Side-chain edits in a minibinder against a bacterial thioredoxin-dependent peroxiredoxin

Target, a bacterial thioredoxin-dependent peroxiredoxin: MLKEGDIMPEFSLVGDDGNKYTNEDMKGKKTVIYFYPRSNTPGCTKEAQSFQRVYELLLENGINVFGISPDKSATQLKFKEKYELPFTLLSDVDKSIADKFGAYGEKKLYGKVSMGIIRSTFVFDENGVVIKVYPKVKTAEHGEEIAKFFGLMD

Starting binder: GYEEFLEYVFENYDDPNFPLLDYIRDYFVDMWLIENGELPSEEEGARELDKLIKRVKRAVEEHKAQ

Co-folded model of the target and the binder:
């Protein structure tokens, strides 16, 4: 998994709006990138809504938010529209970008092992340098947790 | 919730690349953490996950019969 001081991996992903988004496009602002397994689970919904509650505050302070999952662009758009999410969702269908971040790996559940997206969050400075990693995420108030990290809440 | 999850399963179960078991496991984990703040114990969790897997598979078979 990426660690503090690492450089944002090179990527080019299609967003929910059909546009391409690259690591170079994110320079100049602080960036929060969070990985979620699937847009159609309750945890992914709660996590997205937590960011929704703080997004305006983050954006006003030079911090943008992107969500990444294996969902196709059309599925991301449906998810975004259903919950009126204000930030861009990126489609990593082959999971190659999650793998570069170290957000794709072995998952164990009651003795069963599978490969999947690790729910995680990466925070980057304006130069694309990692300044914080959340290798495990509790979904309901994660957006607020990020805002607190930046000193914007409490 | 469960109905929305099941609709997505019905839209995708015919796709040989659709990872049905992984999707059920992700749903299970999400629901338990949301409702209880934690996953059930090893013994209870294995049993409850197996029940969910069987329930979803039965629902898929019933949907195919329509």
């Amino acid at each position: 998994m990426l660690k503090e001081g690492d450089i944002m991996p090179e990527f080019s992903l299609v967003g929910d709006d059909g546009n391409k988004y690259t690591n170079e496009d994110m320079k100049g602002k602080k960036t929060v990138i969070y990985f979620y397994p699937r847009s159609n689970t309750p945890g992914c919904t709660k996590e997205a809504q937590s960011f929704q509650r703080v997004y305006e505050l983050l954006l006003e302070n030079g911090i943008n938010v992107f969500g990444i999952s294996p969902d196709k662009s059309a599925t991301q758009l449906k998810f975004k529209e259903k919950y009126e999410l204000p930030f861009t969702l990126l489609s990593d269908v082959d999971k190659s970008i999650a793998d570069k971040f170290g957000a794709y790996g072995e998952k164990k559940l009651y003795g069963k092992v599978s490969m999947g997206i690790i729910r995680s969050t990466f925070v980057f400075d304006e130069n694309g340098v990692v300044i914080k990693v959340y290798p495990k995420v509790k979904t309901a108030e994660h957006g607020e947790e990020i805002a607190k990290f930046f000193g914007l809440m409490d | 919730g469960y109905e929305e999850f099941l609709e997505y399963v019905f839209e995708n179960y015919d796709d040989p690349n659709f990872p049905l078991l992984d999707y059920i496991r992700d749903y299970f984990v999400d629901m338990w953490l949301i409702e209880n703040g934690e996953l059930p114990s090893e013994e209870e969790g294995a049993r409850e996950l197996d029940k969910l897997i069987k329930r979803v598979k039965r629902a898929v078979e019933e949907h195919k019969a329509q």

All structures and outcomes described here were computed, and none was tested by experiment.

The first candidate carried P40->W, in the binder's loop between helices 2 and 3, and ranked lower than the starting design, which served as the initial reference. The proline had lain against target Y110 and hydrogen-bonded to it through the backbone. With tryptophan, the binder could not be placed reliably, perhaps because the loop depended on the compact, rigid proline ring.

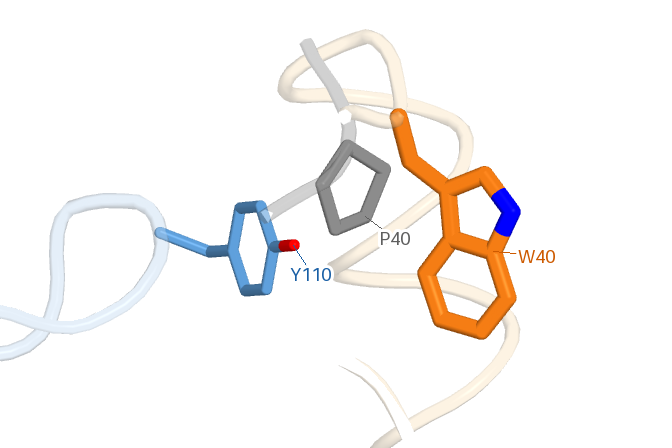
P40->W beside target Y110, with the old side chain gray, the new one orange and target residues blue, as in all close-ups. Here and below, any dashes link polar atoms that lie close in one sampled model; the description keeps to bonds found in a majority of the models.

A46->V, in helix 3, left predicted affinity about the same. Valine touched target Y110 as alanine had, while binder P40 lost its packing with Y110 and binder L49 its contact with target L109. The extra bulk brought no net benefit, and the edit was not kept.

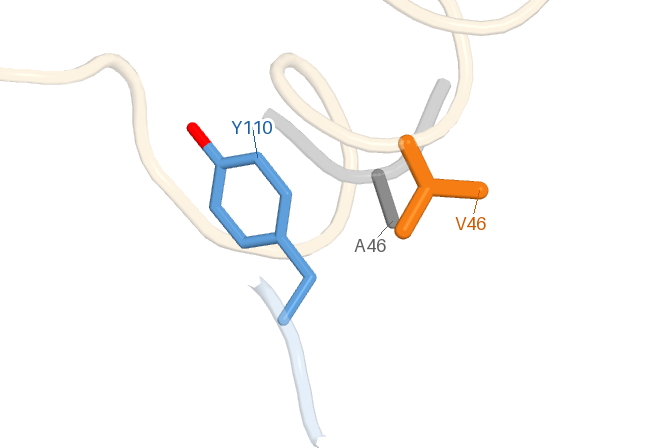
A46->V and target Y110.

With P40->Y, predicted affinity decreased. An aromatic ring could in principle stack with target Y110, but no dependable complex emerged to replace the proline's packing and backbone hydrogen bond.

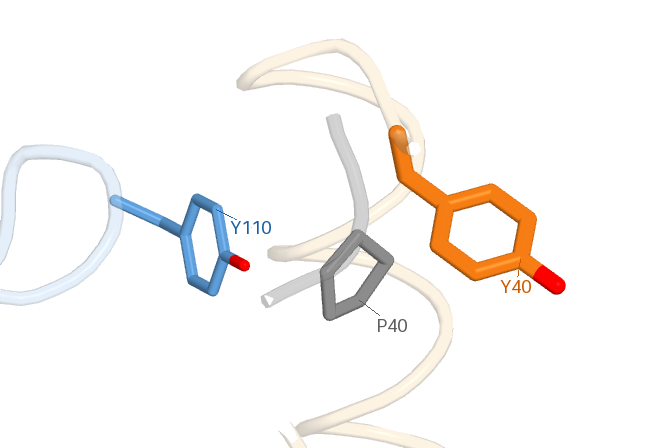
P40->Y and target Y110.

For D26->V, in helix 2, the predicted effect was positive. The aspartate had formed salt bridges with target R38 and K107, whereas valine rested against target P37 and T41. Target R38 gained a hydrogen bond from binder Y8 and packing from Y8 and F18, although binder Y23 lost a hydrogen bond to the target N40 backbone, and binder V29 and L49 lost contact with target L109. A small nonpolar group probably suited this spot because it covered the proline and threonine without the cost of stripping water from a charge. This candidate became the reference.

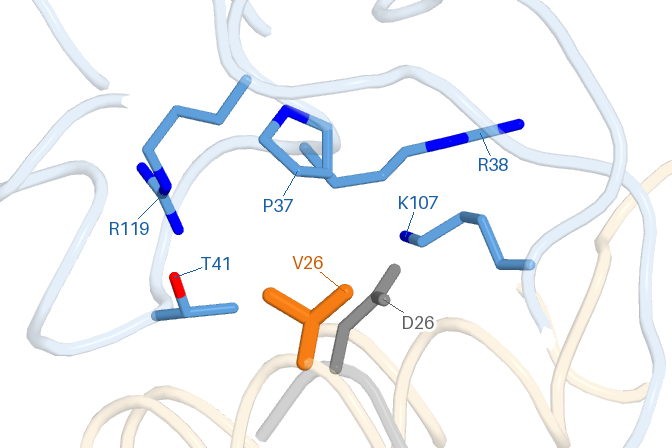
D26->V among target P37, R38, T41, K107 and R119.

The candidate with N17->E, in the loop after helix 1, ranked lower. The asparagine had only grazed target R38 and K95, and glutamate formed a salt bridge with target K72. However, binder E4 lost its bridge to target K82, binder Y8 lost its hold on target R38, and binder R25 came near the like-charged target K112. These shifts apparently outweighed the gains, which included a bridge from binder D22 to target R38.

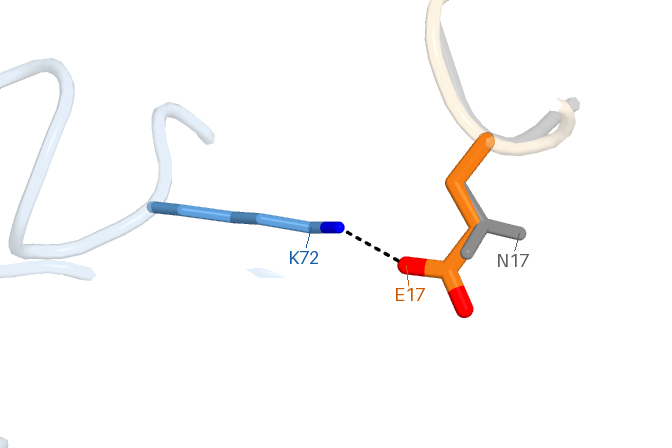
N17->E and target K72, with the old binder superposed on the new pose.

P40->L decreased predicted affinity sharply. Leucine offered a nonpolar surface for target Y110, as proline had, yet the model found no credible binding arrangement. Hydrophobicity alone seemed insufficient at this position.

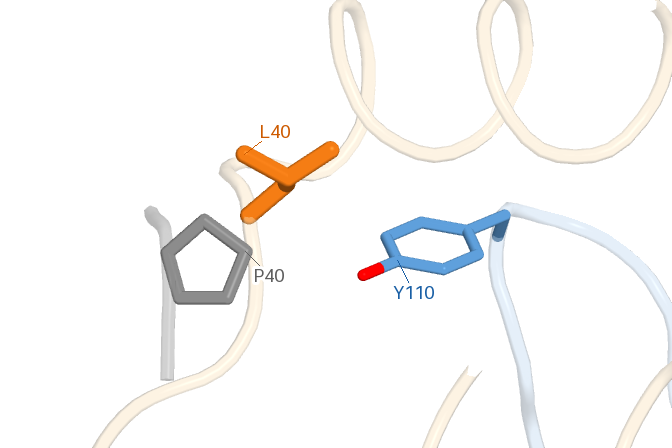
P40->L and target Y110.

P40->G had a strongly negative predicted effect, again with no reliable placement on the target. Since glycine adds no bulk, crowding could not account for every substitution here. The likelier common cause was loss of the proline ring, which may have shaped the loop to meet target Y110.

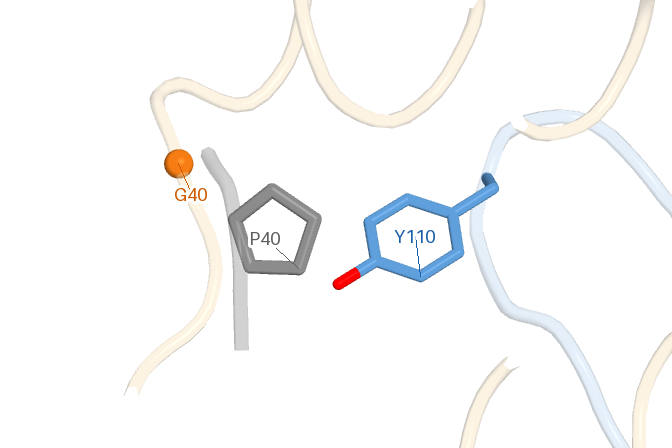
P40->G and target Y110, with the variant superposed on the reference pose.

After E4->M, in helix 1, predicted affinity decreased. Methionine still lay against target K82 but could not reproduce the glutamate's salt bridge. Binder Y8 and F18 also loosened from target R38, and binder D22 lost its hydrogen bond to target S114. Restored contacts with target L109 did not compensate, suggesting that the lysine was better served by an acidic partner.

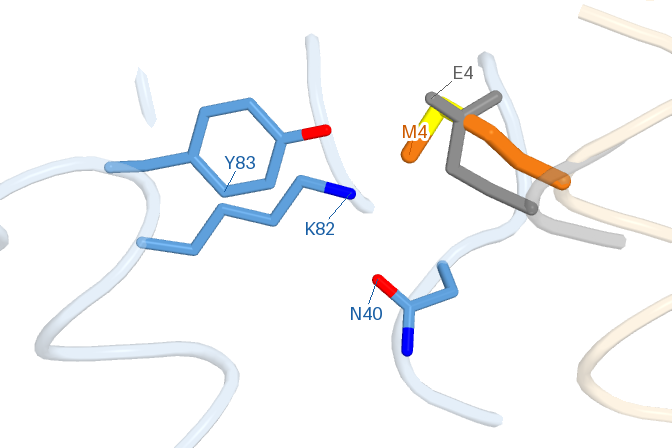
E4->M near target N40, K82 and Y83.

D22->Y, in helix 2, ranked far lower. The aspartate had paired with target K107 and hydrogen-bonded to target S114, both in strands. Tyrosine removed the charge and added a large ring, either of which might explain why the modelled complex became unreliable.

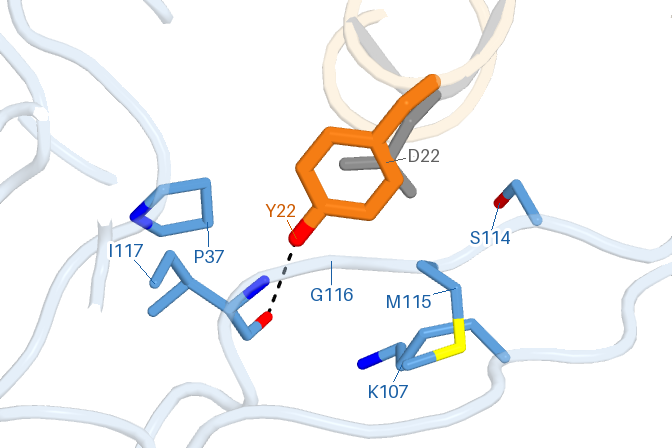
D22->Y among target P37, K107, S114, M115, G116 and I117.

The edit D30->T, further along helix 2, caused a large decrease in predicted affinity. The aspartate had hydrogen-bonded to target T41 and the G43 backbone, fitted against P42 and G43, and formed a salt bridge with R119. A carboxylate suits such a site, where the start of a helix offers backbone amides beside an arginine. Neutral threonine presumably could not satisfy these groups, and the binder's position was left uncertain.

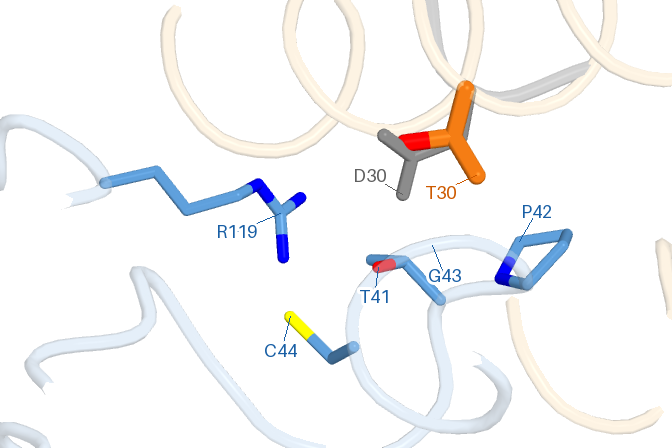
D30->T near target T41, P42, G43, C44 and R119, with the variant superposed on the reference pose.

For K51->R, in helix 3, the predicted effect was negative. Neither side chain made a persistent contact with the target. Elsewhere, binder D15 gained a salt bridge with target K72, while binder E4 and Y8 let go of target K82 and R38, respectively. Local contacts did not explain the result.

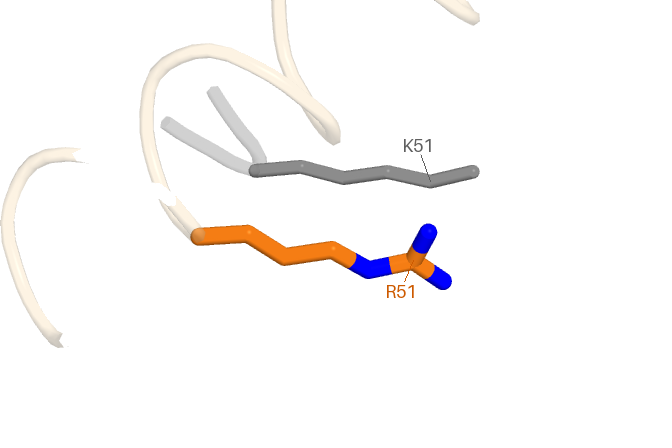
K51->R, with no target residue close enough to be drawn.

G45->M, also in helix 3, ranked much lower. The glycine had sat at the margin of contact with target Y110, and methionine yielded no trustworthy complex. There may have been no room for a long side chain, either beside the tyrosine or within the binder's own fold.

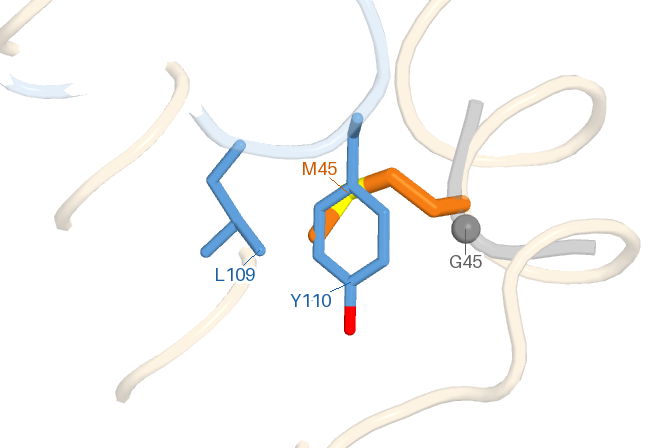
G45->M near target L109 and Y110, with the variant superposed on the reference pose.

Predicted affinity with D50->E, in helix 3, decreased. The aspartate had formed a salt bridge with target K112, whereas the longer glutamate found no steady partner. Binder E4 also lost its bridge to target K82, and binder Y8 and F18 lost interactions with target R38. Side-chain length therefore appeared to matter even with the charge preserved.

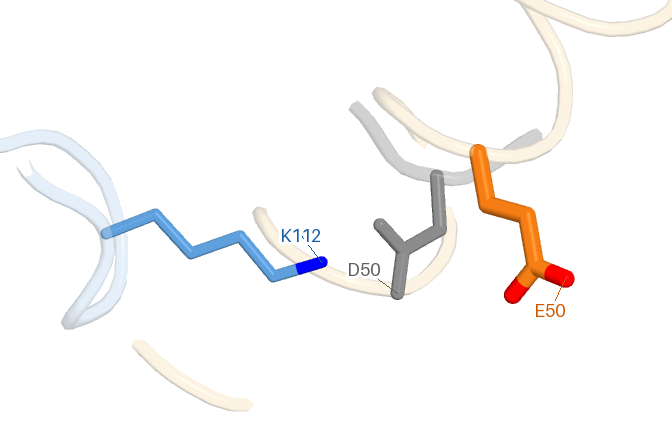
D50->E and target K112.

I34->A, late in helix 2, had a negative predicted effect. Isoleucine had covered target P42 and K46, which alanine scarcely reached. Despite new contacts elsewhere, including binder L21 with target S114, this helical patch seemed to need a sizeable nonpolar side chain.

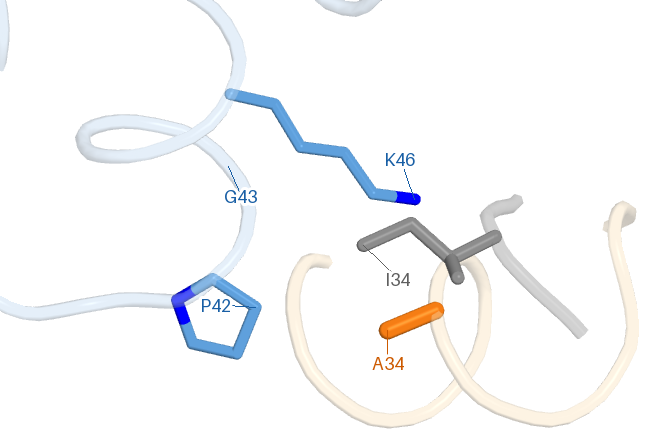
I34->A near target P42, G43 and K46.

With P19->N, in the loop before helix 2, predicted affinity increased. The residue itself merely exchanged a glancing contact with target R38 for one with target M115. Its neighbours gained more: binder D15 formed a salt bridge with target K72, and the binder N17 backbone hydrogen-bonded to target R38 and K95. Binder R25 lost a hydrogen bond to the target L109 backbone, and binder A46 left target Y110. Removing this proline plausibly let the loop settle closer to the target. The edit joined D26->V in the new reference.

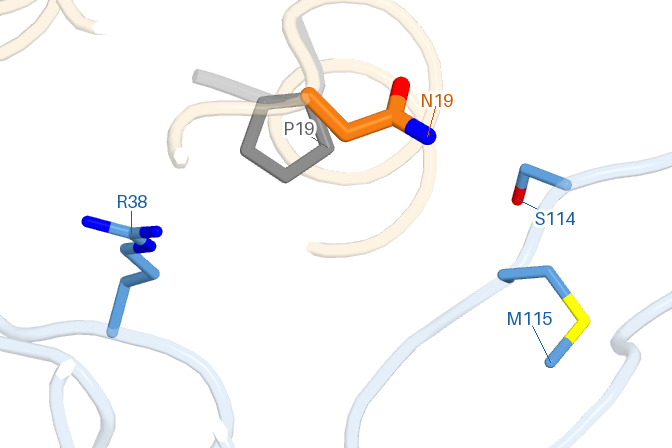
P19->N near target R38, S114 and M115.

L49->H, in helix 3, ranked about level with the reference. Histidine retained the leucine's contact with target L109 and added one with Y110, but binder R25 moved close to the like-charged target K107. The two effects may have cancelled, and leucine was retained.

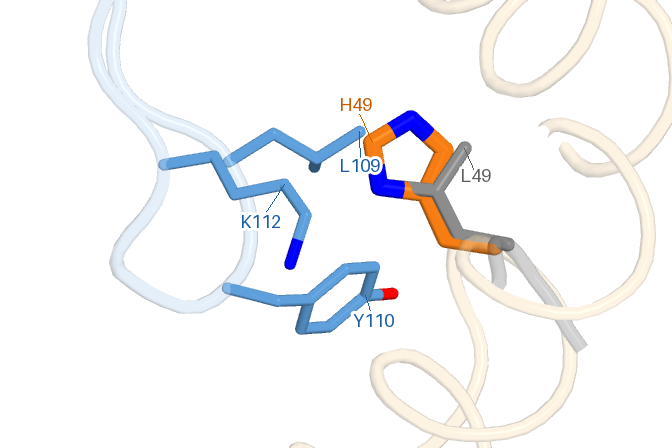
L49->H near target L109, Y110 and K112.

The predicted effect of D30->S was strongly negative. Serine kept only the contact with target P42, giving up the hydrogen bonds to T41 and G43 and the salt bridge with R119. Binder Y8 also withdrew from target N40 and D71. As with threonine, a hydroxyl appeared to be a poor substitute for the carboxylate.

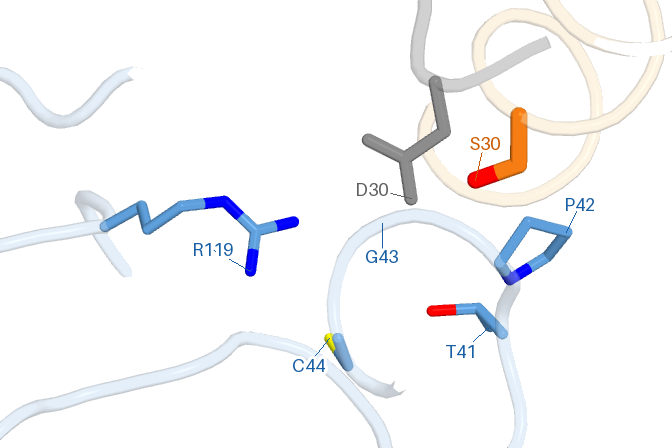
D30->S near target T41, P42, G43, C44 and R119.

R25->K, in helix 2, ranked higher. Lysine preserved the arginine's hydrogen bonds to target S114 and the backbones of K107 and K112, along with its contact with L109. It also lay against target K112, and binder L21 came to rest on target S114. The smaller charged tip may have fitted more snugly between these strands. The edit was carried into the reference.

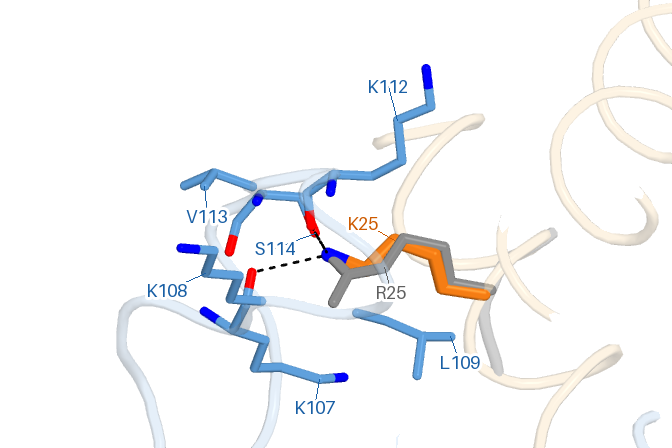
R25->K among target K107, K108, L109, K112, V113 and S114.

N12->E, in helix 1, left predicted affinity essentially unchanged. Asparagine had brushed target R38, and glutamate stayed similarly peripheral to R38, K72 and T75. No salt bridge formed despite the nearby positive charges, and the edit was not adopted.

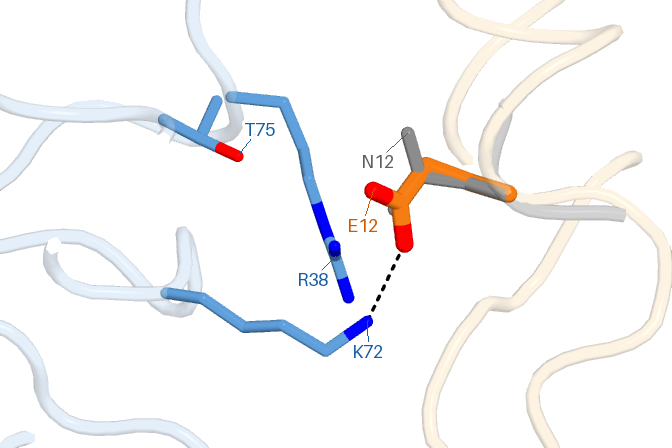
N12->E near target R38, K72 and T75.

The best design overall combined D26->V, P19->N and R25->K. It ranked far higher than the starting binder, and its interface was predicted with confidence.

Final binder: GYEEFLEYVFENYDDPNFNLLDYIKVYFVDMWLIENGELPSEEEGARELDKLIKRVKRAVEEHKAQ

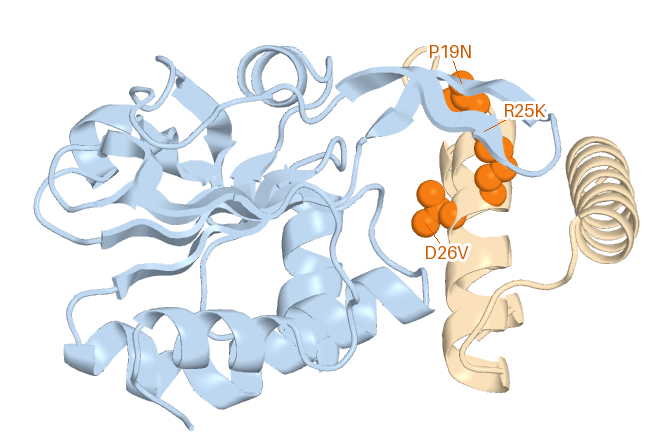
The final complex, with the target pale blue, the binder pale orange and side chains that differ from the start as orange spheres.

Against this target, the predictions favored an interface built around binder helix 2. Its anchor was an aspartate at position 30, engaging target T41, G43 and R119, flanked by nonpolar side chains: valine at 26 for target P37 and T41, and isoleucine at 34 for target P42 and K46. The target's strands were best met by aspartate at binder position 22 and lysine at 25. Acidic binder residues E4 and D50 suited target K82 and K112. Around target Y110, the predictions favored proline at binder position 40 and glycine at 45, whereas asparagine was preferred to proline at 19, in the loop facing target R38.

The predictions argued against replacing P40, neutralizing E4, D22 or D30, lengthening D50, shrinking I34 or adding bulk at G45 in the binder. They also gave little support to adding acids simply because target lysines lay nearby, particularly when binder Y8 lost its contact with target R38 in exchange.